Researcher: The target is a DUF3263 domain-containing protein from Williamsia, possibly just one domain of it: MYASTRIQQHIARWTPDRYDTAMIEFALQWQYFGGGDAAEIFETFGLPERHYFQRLLGWMSADGVPGVDDDARCRITEVCHRRLAA

The starting binder is an antibody Fv: VH: EVQLVESGGGVVQPGGSLRLSCAASGFTLSDHDMHWVRQAPGKGLEWVSVIWRLSTRAYYADSVKGRFSISRDDSKNSLYLQMNSLRTEDTALYYCAKGLKYRIGGLTITYPGMDVWGQGTTVTVSS VL: QSVLTQPPSASGTPGQRVTISCSGSSSNIAIPMVNWYQQLPGTAPKLLIYSAKNRPSGVPDRFSGSKSGTSASLAISGLQSEDEADYYCAAPASPKTFVFGGGTKLTVL

In silico complex, binder last:
Amino acid sequence: MYASTRIQQHIARWTPDRYDTAMIEFALQWQYFGGGDAAEIFETFGLPERHYFQRLLGWMSADGVPGVDDDARCRITEVCHRRLAA
Amino acid sequence: EVQLVESGGGVVQPGGSLRLSCAASGFTLSDHDMHWVRQAPGKGLEWVSVIWRLSTRAYYADSVKGRFSISRDDSKNSLYLQMNSLRTEDTALYYCAKGLKYRIGGLTITYPGMDVWGQGTTVTVSS
Amino acid sequence: QSVLTQPPSASGTPGQRVTISCSGSSSNIAIPMVNWYQQLPGTAPKLLIYSAKNRPSGVPDRFSGSKSGTSASLAISGLQSEDEADYYCAAPASPKTFVFGGGTKLTVL
């Protein structure tokens, strides 16, 4: 149940300094291809896949990320939930 | 003004090699994904290759993999396509194209697609 | 056979609405990320639509895109003689590769 949480407000604030453009671009490239495998995520960002998807989900929960339309936001959110539940 | 100018096309025998060049002006080429797309006479568009922005990572259509090599020279703001082991079916007009990039609210995002194309350079492979 | 299927031709009269379809033959084609390109005779392609429905600056709003399931459509309303061109859809076939449809030759009668 995600009906209103104050924790998401701290993640939701958009600024250029709060987002990794390369991570957003990677998410867009992979949105219809499973989100990216762990090896490629680690090679590209130096992050374990769980940390990558946690950050990405936090950004998608914000009041919009420039360059990411509603369809992509919904799709990337779905991918993050699937990968984090695994 | 954003411009792409291809050169280096010509007539070559099967099995030969050519190197195509694409000079970019009005933007920093290394900040964008860069593509080659070809069009055989009277035919449709065929995507050939991409080199990712700020990277040497390059990817190819199956029809050219192992024979073609994409590269760029940041100091000359230029893209290249080395074509080896050419076949008659490689005969086409070769375009270079700039990857799509959008800026909204101070954030710039590369998006899949090509927005600016050159006029092309013709490659003819015939005996 | 093209991985992206378009009708080879379409036609209309000035003022009509014309729709051009694009469908993927494989589940690995990211149809929702489809782009549309216009190629006027003897010229380089021009981007009309990206991400299925977004128009870049300078493209008239009579060009629109839509998507449904494994297919996408380009619609041209208020058809004009200068719209006579070849139209291509294109989409990612993997995170790393891109494919074009076979193209649709639009004739304005």
């Amino acid at each position: 149940m995600y009906a209103s949480t104050r924790i998401q407000q701290h993640i939701a604030r958009w600024t250029p300094d709060r987002y990794d453009t390369a991570m957003i671009e990677f998410a867009l490239q992979w949105q219809y291809f499973g989100g990216g495998d762990a090896a490629e995520i680690f090679e590209t960002f130096g992050l374990p896949e769980r940390h990558y998807f946690q950050r990405l989900l936090g950004w998608m929960s914000a009041d919009g990320v420039p360059g990411v339309d509603d369809d992509a936001r919904c799709r990337i959110t779905e991918v993050c939930h699937r990968r984090l539940a695994a | 003004e954003v411009q792409l100018v291809e050169s280096g096309g010509g007539v070559v025998q099967p099995g030969g090699s050519l190197r195509l060049s694409c000079a970019a002006s009005g933007f920093t080429l290394s900040d964008h994904d860069m593509h080659w797309v070809r069009q055989a006479p009277g035919k449709g568009l065929e995507w050939v290759s991409v080199i990712w922005r700020l990277s040497t990572r390059a990817y190819y259509a199956d029809s050219v993999k192992g024979r073609f090599s994409i590269s760029r020279d940041d100091s000359k703001n230029s893209l290249y396509l080395q074509m080896n082991s050419l076949r008659t079916e490689d005969t086409a007009l070769y375009y270079c194209a700039k990857g799509l990039k959008y800026r909204i609210g101070g954030l710039t995002i590369t998006y899949p697609g090509m927005d600016v194309w050159g006029q092309g350079t013709t490659v003819t492979v015939s005996s | 056979q093209s991985v992206l299927t378009q009708p080879p031709s379409a036609s209309g009269t000035p003022g009509q609405r014309v729709t051009i379809s694009c469908s993927g033959s494989s589940s690995n084609i990211a149809i929702p990320m489809v782009n549309w390109y216009q190629q006027l005779p003897g010229t380089a392609p021009k981007l009309l639509i990206y991400s299925a429905k977004n128009r870049p600056s300078g493209v008239p709003d009579r060009f629109s895109g839509s998507k449904s399931g494994t297919s996408a459509s380009l619609a041209i309303s208020g058809l004009q003689s200068e719209d006579e061109a070849d139209y291509y859809c294109a989409a990612p076939a993997s995170p790393k590769t891109f494919v074009f449809g076979g193209g649709t030759k639009l004739t304005v009668l």

Where does it sit?

Modeller: VH loops meet the target's helical Ile24, Glu25 and Leu28 and a loop at Pro66. VL covers the target's Trp30 to Phe33 and forms salt bridges with its Glu40 and Asp71. Numbering is sequential along each chain, and binder residues carry VH or VL. Every structure and outcome here is predicted, and none rests on binding measurements. Each step is compared with the parent, the best design so far.

Researcher: Rate VH T110N, in CDR-H3, as a modification to binding.

Modeller: Beneficial, by prediction. Asparagine keeps threonine's hydrogen bonds to the target's Glu25, so local contacts don't explain the gain. The pose shifts: VH Trp52 and Leu54 gain contacts while CDR-H3 loses some with the target's Ile24 and Pro66. This becomes the parent.

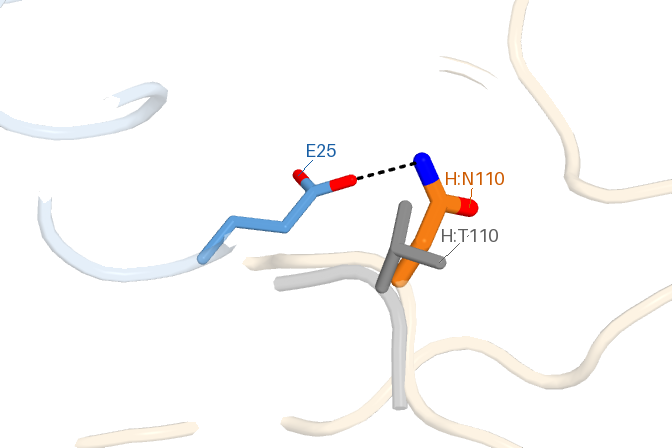
VH T110N beside target Glu25, with the old binder overlaid on the new pose, the old side chain gray, the new orange and the target blue. Here and below, any dashes link polar atoms that lie close in one sampled model; the discussion ignores those that don't recur across predictions.

Researcher: Would you expect VH W52L, VH I104E and VL A93L together to loosen the hold?

Modeller: Yes, it is predicted to loosen. In CDR-H2, VH Leu52 loses tryptophan's contacts with the target's Gln29 and Trp30. VH Glu104 only grazes the target's Gly67, where isoleucine lay against Gly67 and Val68, and VL Leu93 loses a faint touch on its Phe33. No single mutation can be blamed.

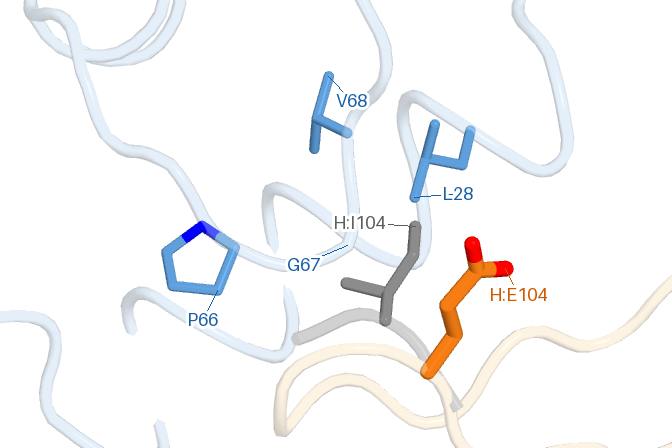
VH I104E with target Leu28, Pro66, Gly67 and Val68.

Researcher: In which direction do VH W52F, VH P112F and VL P32G push binding?

Modeller: Downward, in the prediction. VH Phe52 keeps the target's Trp30 but loses Gln29, and VH Phe112 trades that same glutamine for the target's Phe33. VL Gly32 has no ring to rest against the target's Tyr32 as proline did. Any of these may contribute.

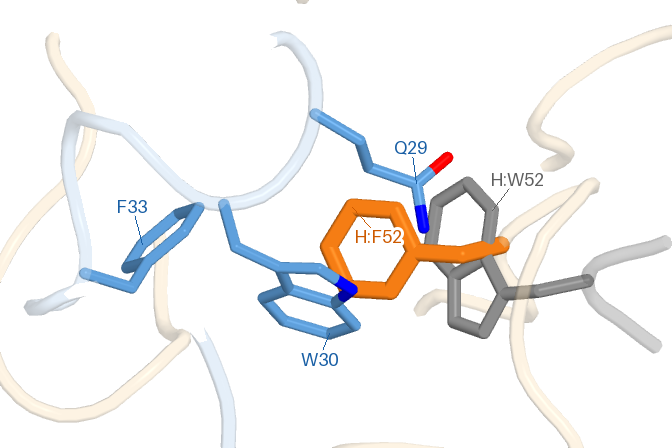
VH W52F with target Gln29, Trp30 and Phe33.

Researcher: Does the variant with VH P112H and VL M33L hold on more tightly?

Modeller: Seemingly not; its modelled grip loosens. Both original residues lie against the target's Gln29. VH His112 merely brushes it, and VL Leu33, in CDR-L1, retains only the target's Tyr32. Thinner cover over Gln29 may be the cost.

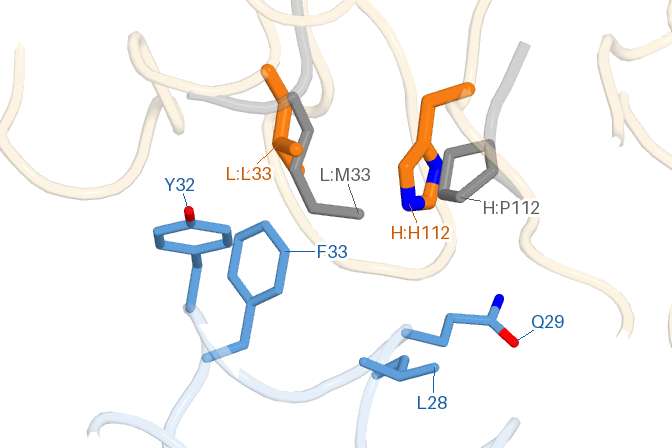
VL M33L and VH P112H with target Leu28, Gln29, Tyr32 and Phe33.

Researcher: Is VH I104E with VH P112H and VL A93L a gain-of-affinity combination?

Modeller: No, predicted affinity is about unchanged. Here VH His112 hydrogen-bonds to the backbone of the target's Gln29 and reaches Trp30. That may offset VH Glu104's weaker contact with the target's Gly67 loop and the loss of VH Asn110's backbone hydrogen bond to Glu25. VL Leu93 stays marginal, and the parent stands.

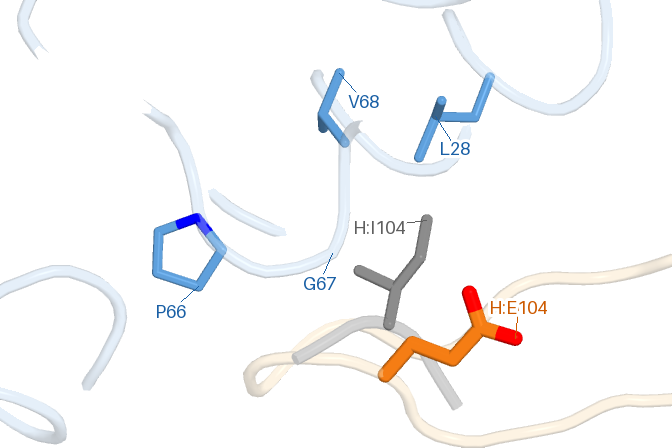
VH I104E with target Leu28, Pro66, Gly67 and Val68.

Researcher: Tell me whether VL A93L alone leaves binding better or worse.

Modeller: Worse, as computed. Alanine and leucine at this CDR-L3 position both just skim the target's Phe33, so the added bulk buys no contact. Elsewhere, CDR-H2 loses hydrogen bonds to the target's Glu40 and Thr44, suggesting an indirect cost.

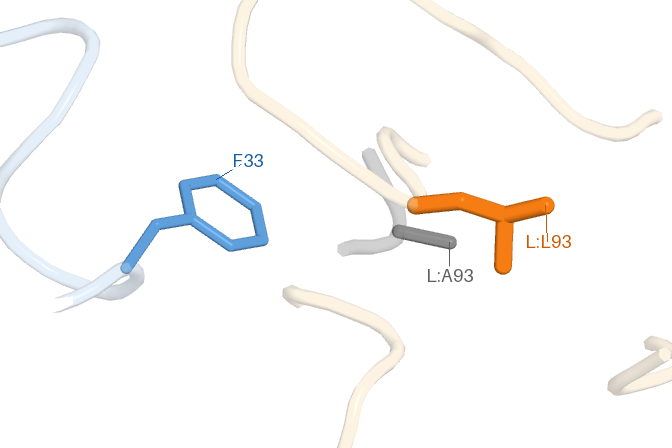
VL A93L with target Phe33.

Researcher: How do you rate VL M33L by itself?

Modeller: Very harmful, the prediction says. Methionine spans the target's Gln29 and Tyr32, whereas leucine meets only Tyr32, and the pose moves. A long, flexible side chain probably fits here in a way that a shorter, branched one cannot.

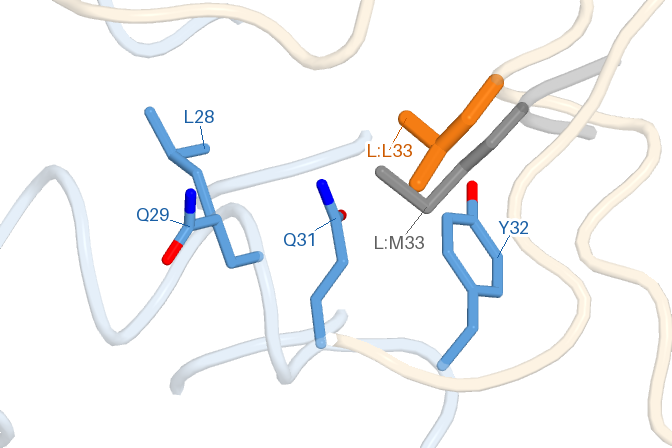
VL M33L with target Leu28, Gln29, Gln31 and Tyr32.

Researcher: Would you expect VH W52L alone to loosen the hold?

Modeller: No, the modelled hold is much the same. Leucine gives up the target's Gln29 and Trp30, but in the shifted pose VL Lys53 and Lys67 form salt bridges with the target's Asp71. These may compensate, making the tryptophan dispensable. The parent stays.

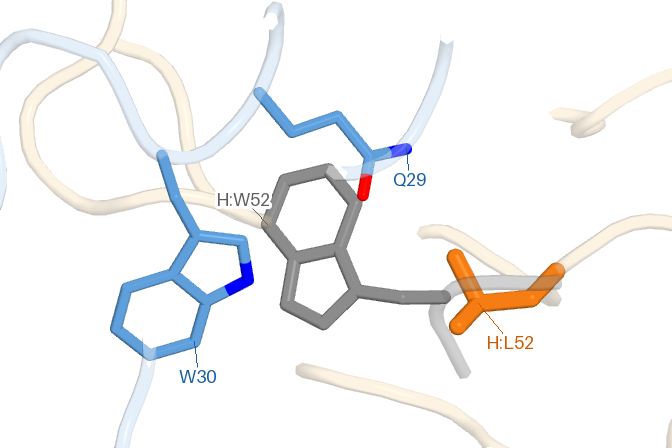
VH W52L with target Gln29 and Trp30.

Researcher: Which way do VH L107F, VL A30V and VL A93V push binding?

Modeller: Sharply downward, by prediction. In CDR-H3, VH Leu107 only grazed the target, while phenylalanine presses against its Trp14, Thr21, Ile24, Glu25, Val65 and Pro66. VL Val30 keeps alanine's contacts with the target's Tyr32 and Phe33, and VL Val93 makes none that last. The pose moves and VH Leu54 loses contacts, so a better-filled spot need not mean a better interface.

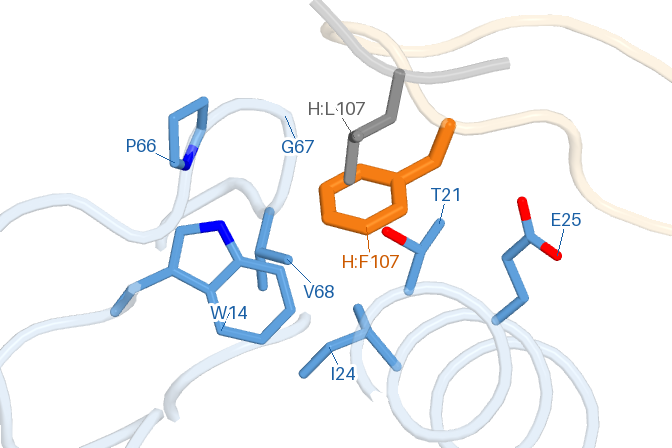
VH L107F with target Trp14, Thr21, Ile24, Glu25, Pro66, Gly67 and Val68.

Researcher: Does the single VH P112H variant hold on more tightly?

Modeller: Seemingly not; its predicted grip slackens. Proline rests against the target's Gln29, but histidine finds no stable partner, so its earlier hydrogen bond appears to depend on context. Proline's rigid ring may also help shape CDR-H3.

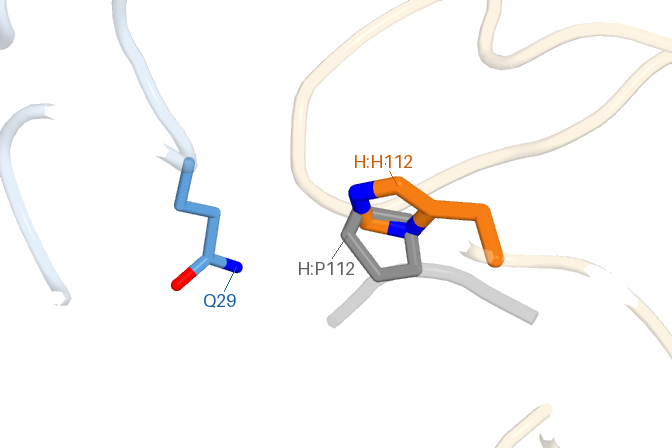
VH P112H with target Gln29.

Researcher: Is VH W52L with VH P112H a gain-of-affinity pair?

Modeller: No, it reduces computed affinity. Neither new side chain engages the target, leaving its Gln29 without either former contact. Since W52L alone is about neutral and P112H alone is harmful, the histidine is the likelier cause.

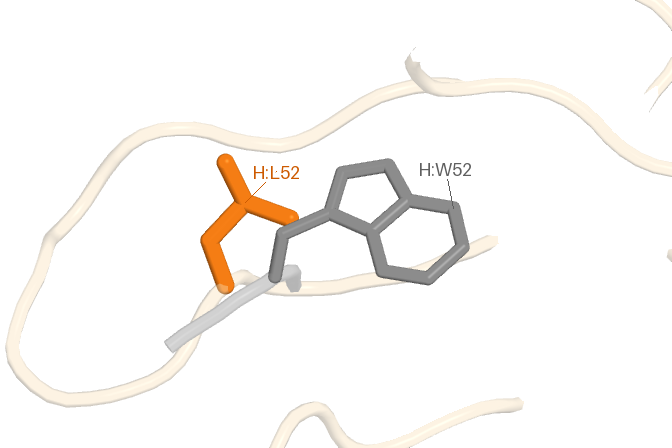
VH W52L, with the old binder overlaid on the new pose and no target residue near enough to draw.

Researcher: Tell me whether VH T56N with VH I104E binds better or worse than the parent.

Modeller: Worse, in the model. In CDR-H2, VH Thr56 hydrogen-bonds to the target's Glu43, and asparagine, though also polar, does not. VH Glu104 keeps the target's Gly67 but loses Val68. Either loss could matter.

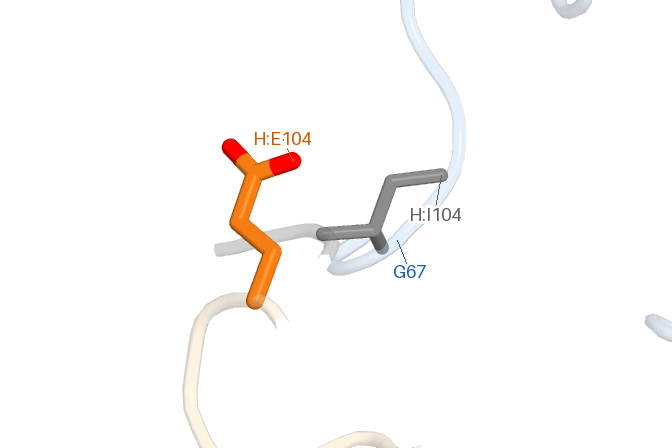
VH I104E with target Gly67, the old binder overlaid on the new pose.

Researcher: Rate VH Y59I with VL N28D.

Modeller: Strongly harmful, as predicted. VH Tyr59 hydrogen-bonds to the target's Glu40, which isoleucine's side chain cannot do. VL Asp28 adds a negative charge where asparagine brushed the target's Phe33. The variant has no reliable modelled placement, so its contacts are unknown and the cause is uncertain.

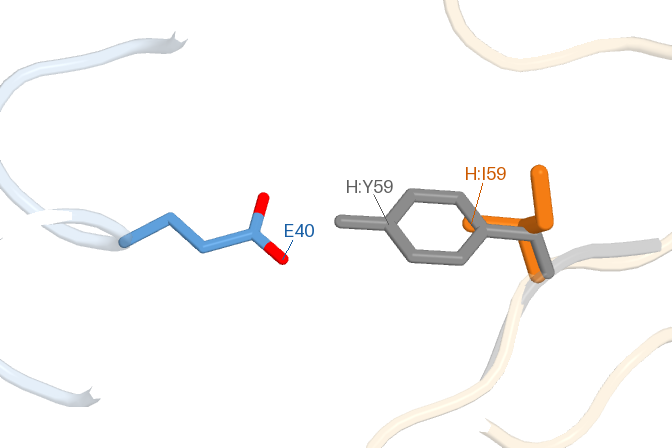
VH Y59I with target Glu40, the variant overlaid on the earlier design's pose.

Researcher: Would you expect VH S30T, VH I104T and VL A93V to loosen the hold?

Modeller: Yes, the computed hold loosens. VH position 30, in CDR-H1, stays off the target, and VL Val93 skims its Phe33 as alanine did. The smaller VH Thr104 keeps the target's Gly67 but loses Val68, and VH Leu54 loses contacts too. The mutations' shares cannot be separated.

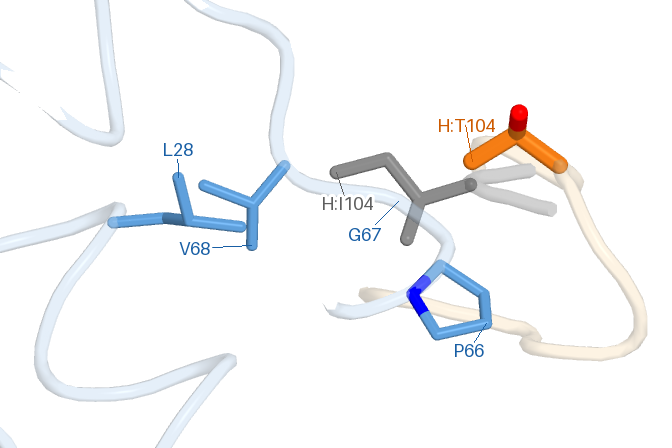
VH I104T with target Leu28, Pro66, Gly67 and Val68.

Researcher: In which direction do VH L54W and VL P92G push binding?

Modeller: Downward, by prediction. VH Leu54 nestles against the target's Ala22, Glu25 and Phe26 and makes a backbone hydrogen bond to Thr44. Tryptophan, perhaps too large, keeps none of this. VL Gly92 hardly reaches the target's Phe33, which proline covered, and VH Arg53 loses its salt bridge to the target's Glu25.

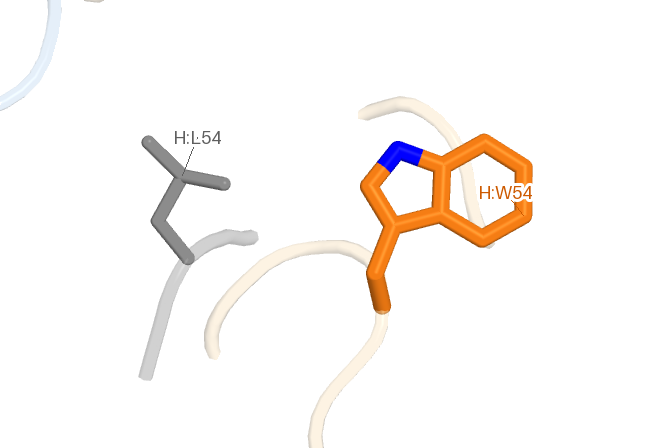
VH L54W, with the old binder overlaid on the new pose and no target residue near enough to draw.

Researcher: Does the variant with VH H32N and VH W52L hold on more tightly?

Modeller: Seemingly yes; its modelled grip tightens. VH Leu52 again leaves the target's Gln29 and Trp30, and neither histidine nor asparagine at VH 32 has a steady target contact. The pose shifts, bringing VH Tyr102, Ile104 and Tyr111 against the target's Gly67, Pro66 and Leu28, respectively. As W52L alone is about neutral, H32N seems to help indirectly, at least alongside it. Both enter the new parent.

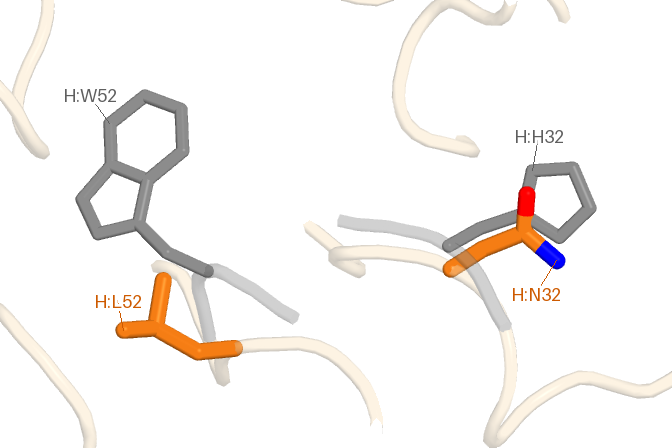
VH W52L and H32N, with the old binder overlaid on the new pose and no target residue near enough to draw.

Researcher: Are VH Y102L, I104E and L107I, all in CDR-H3, a gain-of-affinity set?

Modeller: Yes, predicted affinity improves. VH Glu104 keeps isoleucine's contact with the target's Pro66 and adds a hydrogen bond to the Gly67 backbone. VH Leu102 touches that glycine less than tyrosine did, and VH Ile107 keeps the target's Pro16 and Pro66 but drops Trp14. The new bond, missing from earlier I104E variants, may help, though no mutation is isolated. All three carry forward.

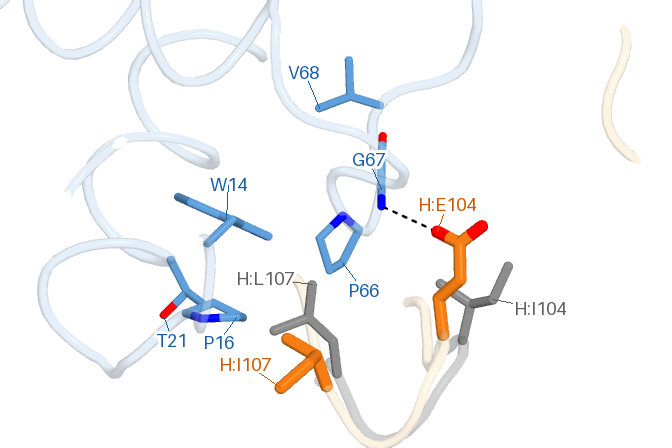
VH L107I and I104E with target Trp14, Pro16, Thr21, Pro66, Gly67 and Val68.

Researcher: Tell me whether VL M33L with VL A93L leaves binding better or worse than this parent.

Modeller: Far worse, in the prediction. VL Met33 now spans the target's Gln31 and Tyr32, and leucine again keeps only Tyr32. VL Leu93 still just skims the target's Phe33. The pose shifts, and VH Glu104 loses its hydrogen bond. Both mutations were also unfavorable singly in the earlier parent.

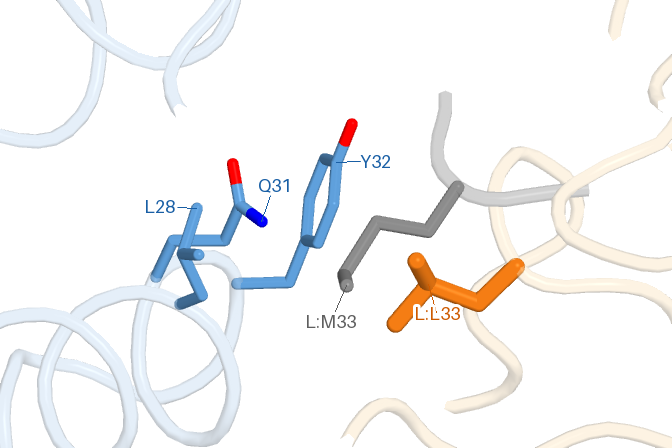
VL M33L with target Leu28, Gln31 and Tyr32.

Researcher: Which design is best overall?

Modeller: The one with VH H32N, W52L, Y102L, I104E, L107I and T110N, and VL unchanged. It is predicted to bind far better than the start, with moderate confidence in the interface: VH: EVQLVESGGGVVQPGGSLRLSCAASGFTLSDNDMHWVRQAPGKGLEWVSVILRLSTRAYYADSVKGRFSISRDDSKNSLYLQMNSLRTEDTALYYCAKGLKLREGGITINYPGMDVWGQGTTVTVSS VL: QSVLTQPPSASGTPGQRVTISCSGSSSNIAIPMVNWYQQLPGTAPKLLIYSAKNRPSGVPDRFSGSKSGTSASLAISGLQSEDEADYYCAAPASPKTFVFGGGTKLTVL

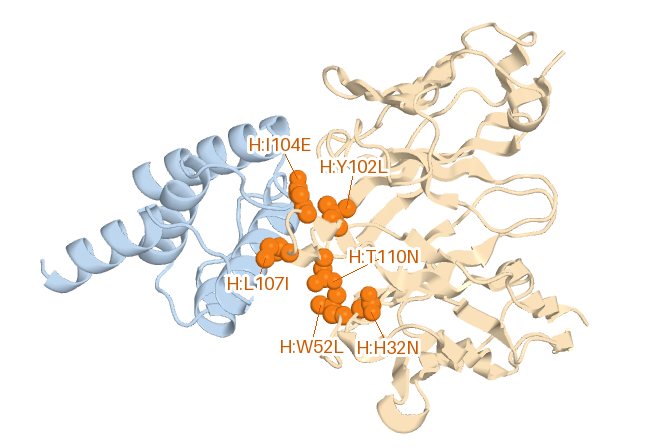
The final complex, with the target pale blue, the binder pale orange and side chains that differ from the start as orange spheres.

Researcher: What does this target want from a binder?

Modeller: The predictions favor positive charges facing its acidic residues: VH Arg53 at Glu25, VH Arg57 and VL Lys96 at Glu40, and VL Lys53 and Lys67 at Asp71. They favor hydrogen bonds from VH Asn110 to the target's Glu25 and, in the final pose, from VH Glu104 to its Gly67 backbone. Aliphatic VH Ile107 and Ile109 cover the target's Pro66, aromatic VH Tyr111 its Leu28, and VH Pro112 its Gln29. The target's Tyr32 and Phe33 suit compact VL Ala30, Pro32, Pro92 and Pro95, together with flexible VL Met33.

They disfavor leucine at VL 33 most clearly, along with leucine at VL 93 and histidine at VH 112, although one combination tolerates those last two. Large aromatics at VH 54 or 107, glycine in place of the VL prolines and loss of VH Tyr59 also look risky, but appear only in combinations.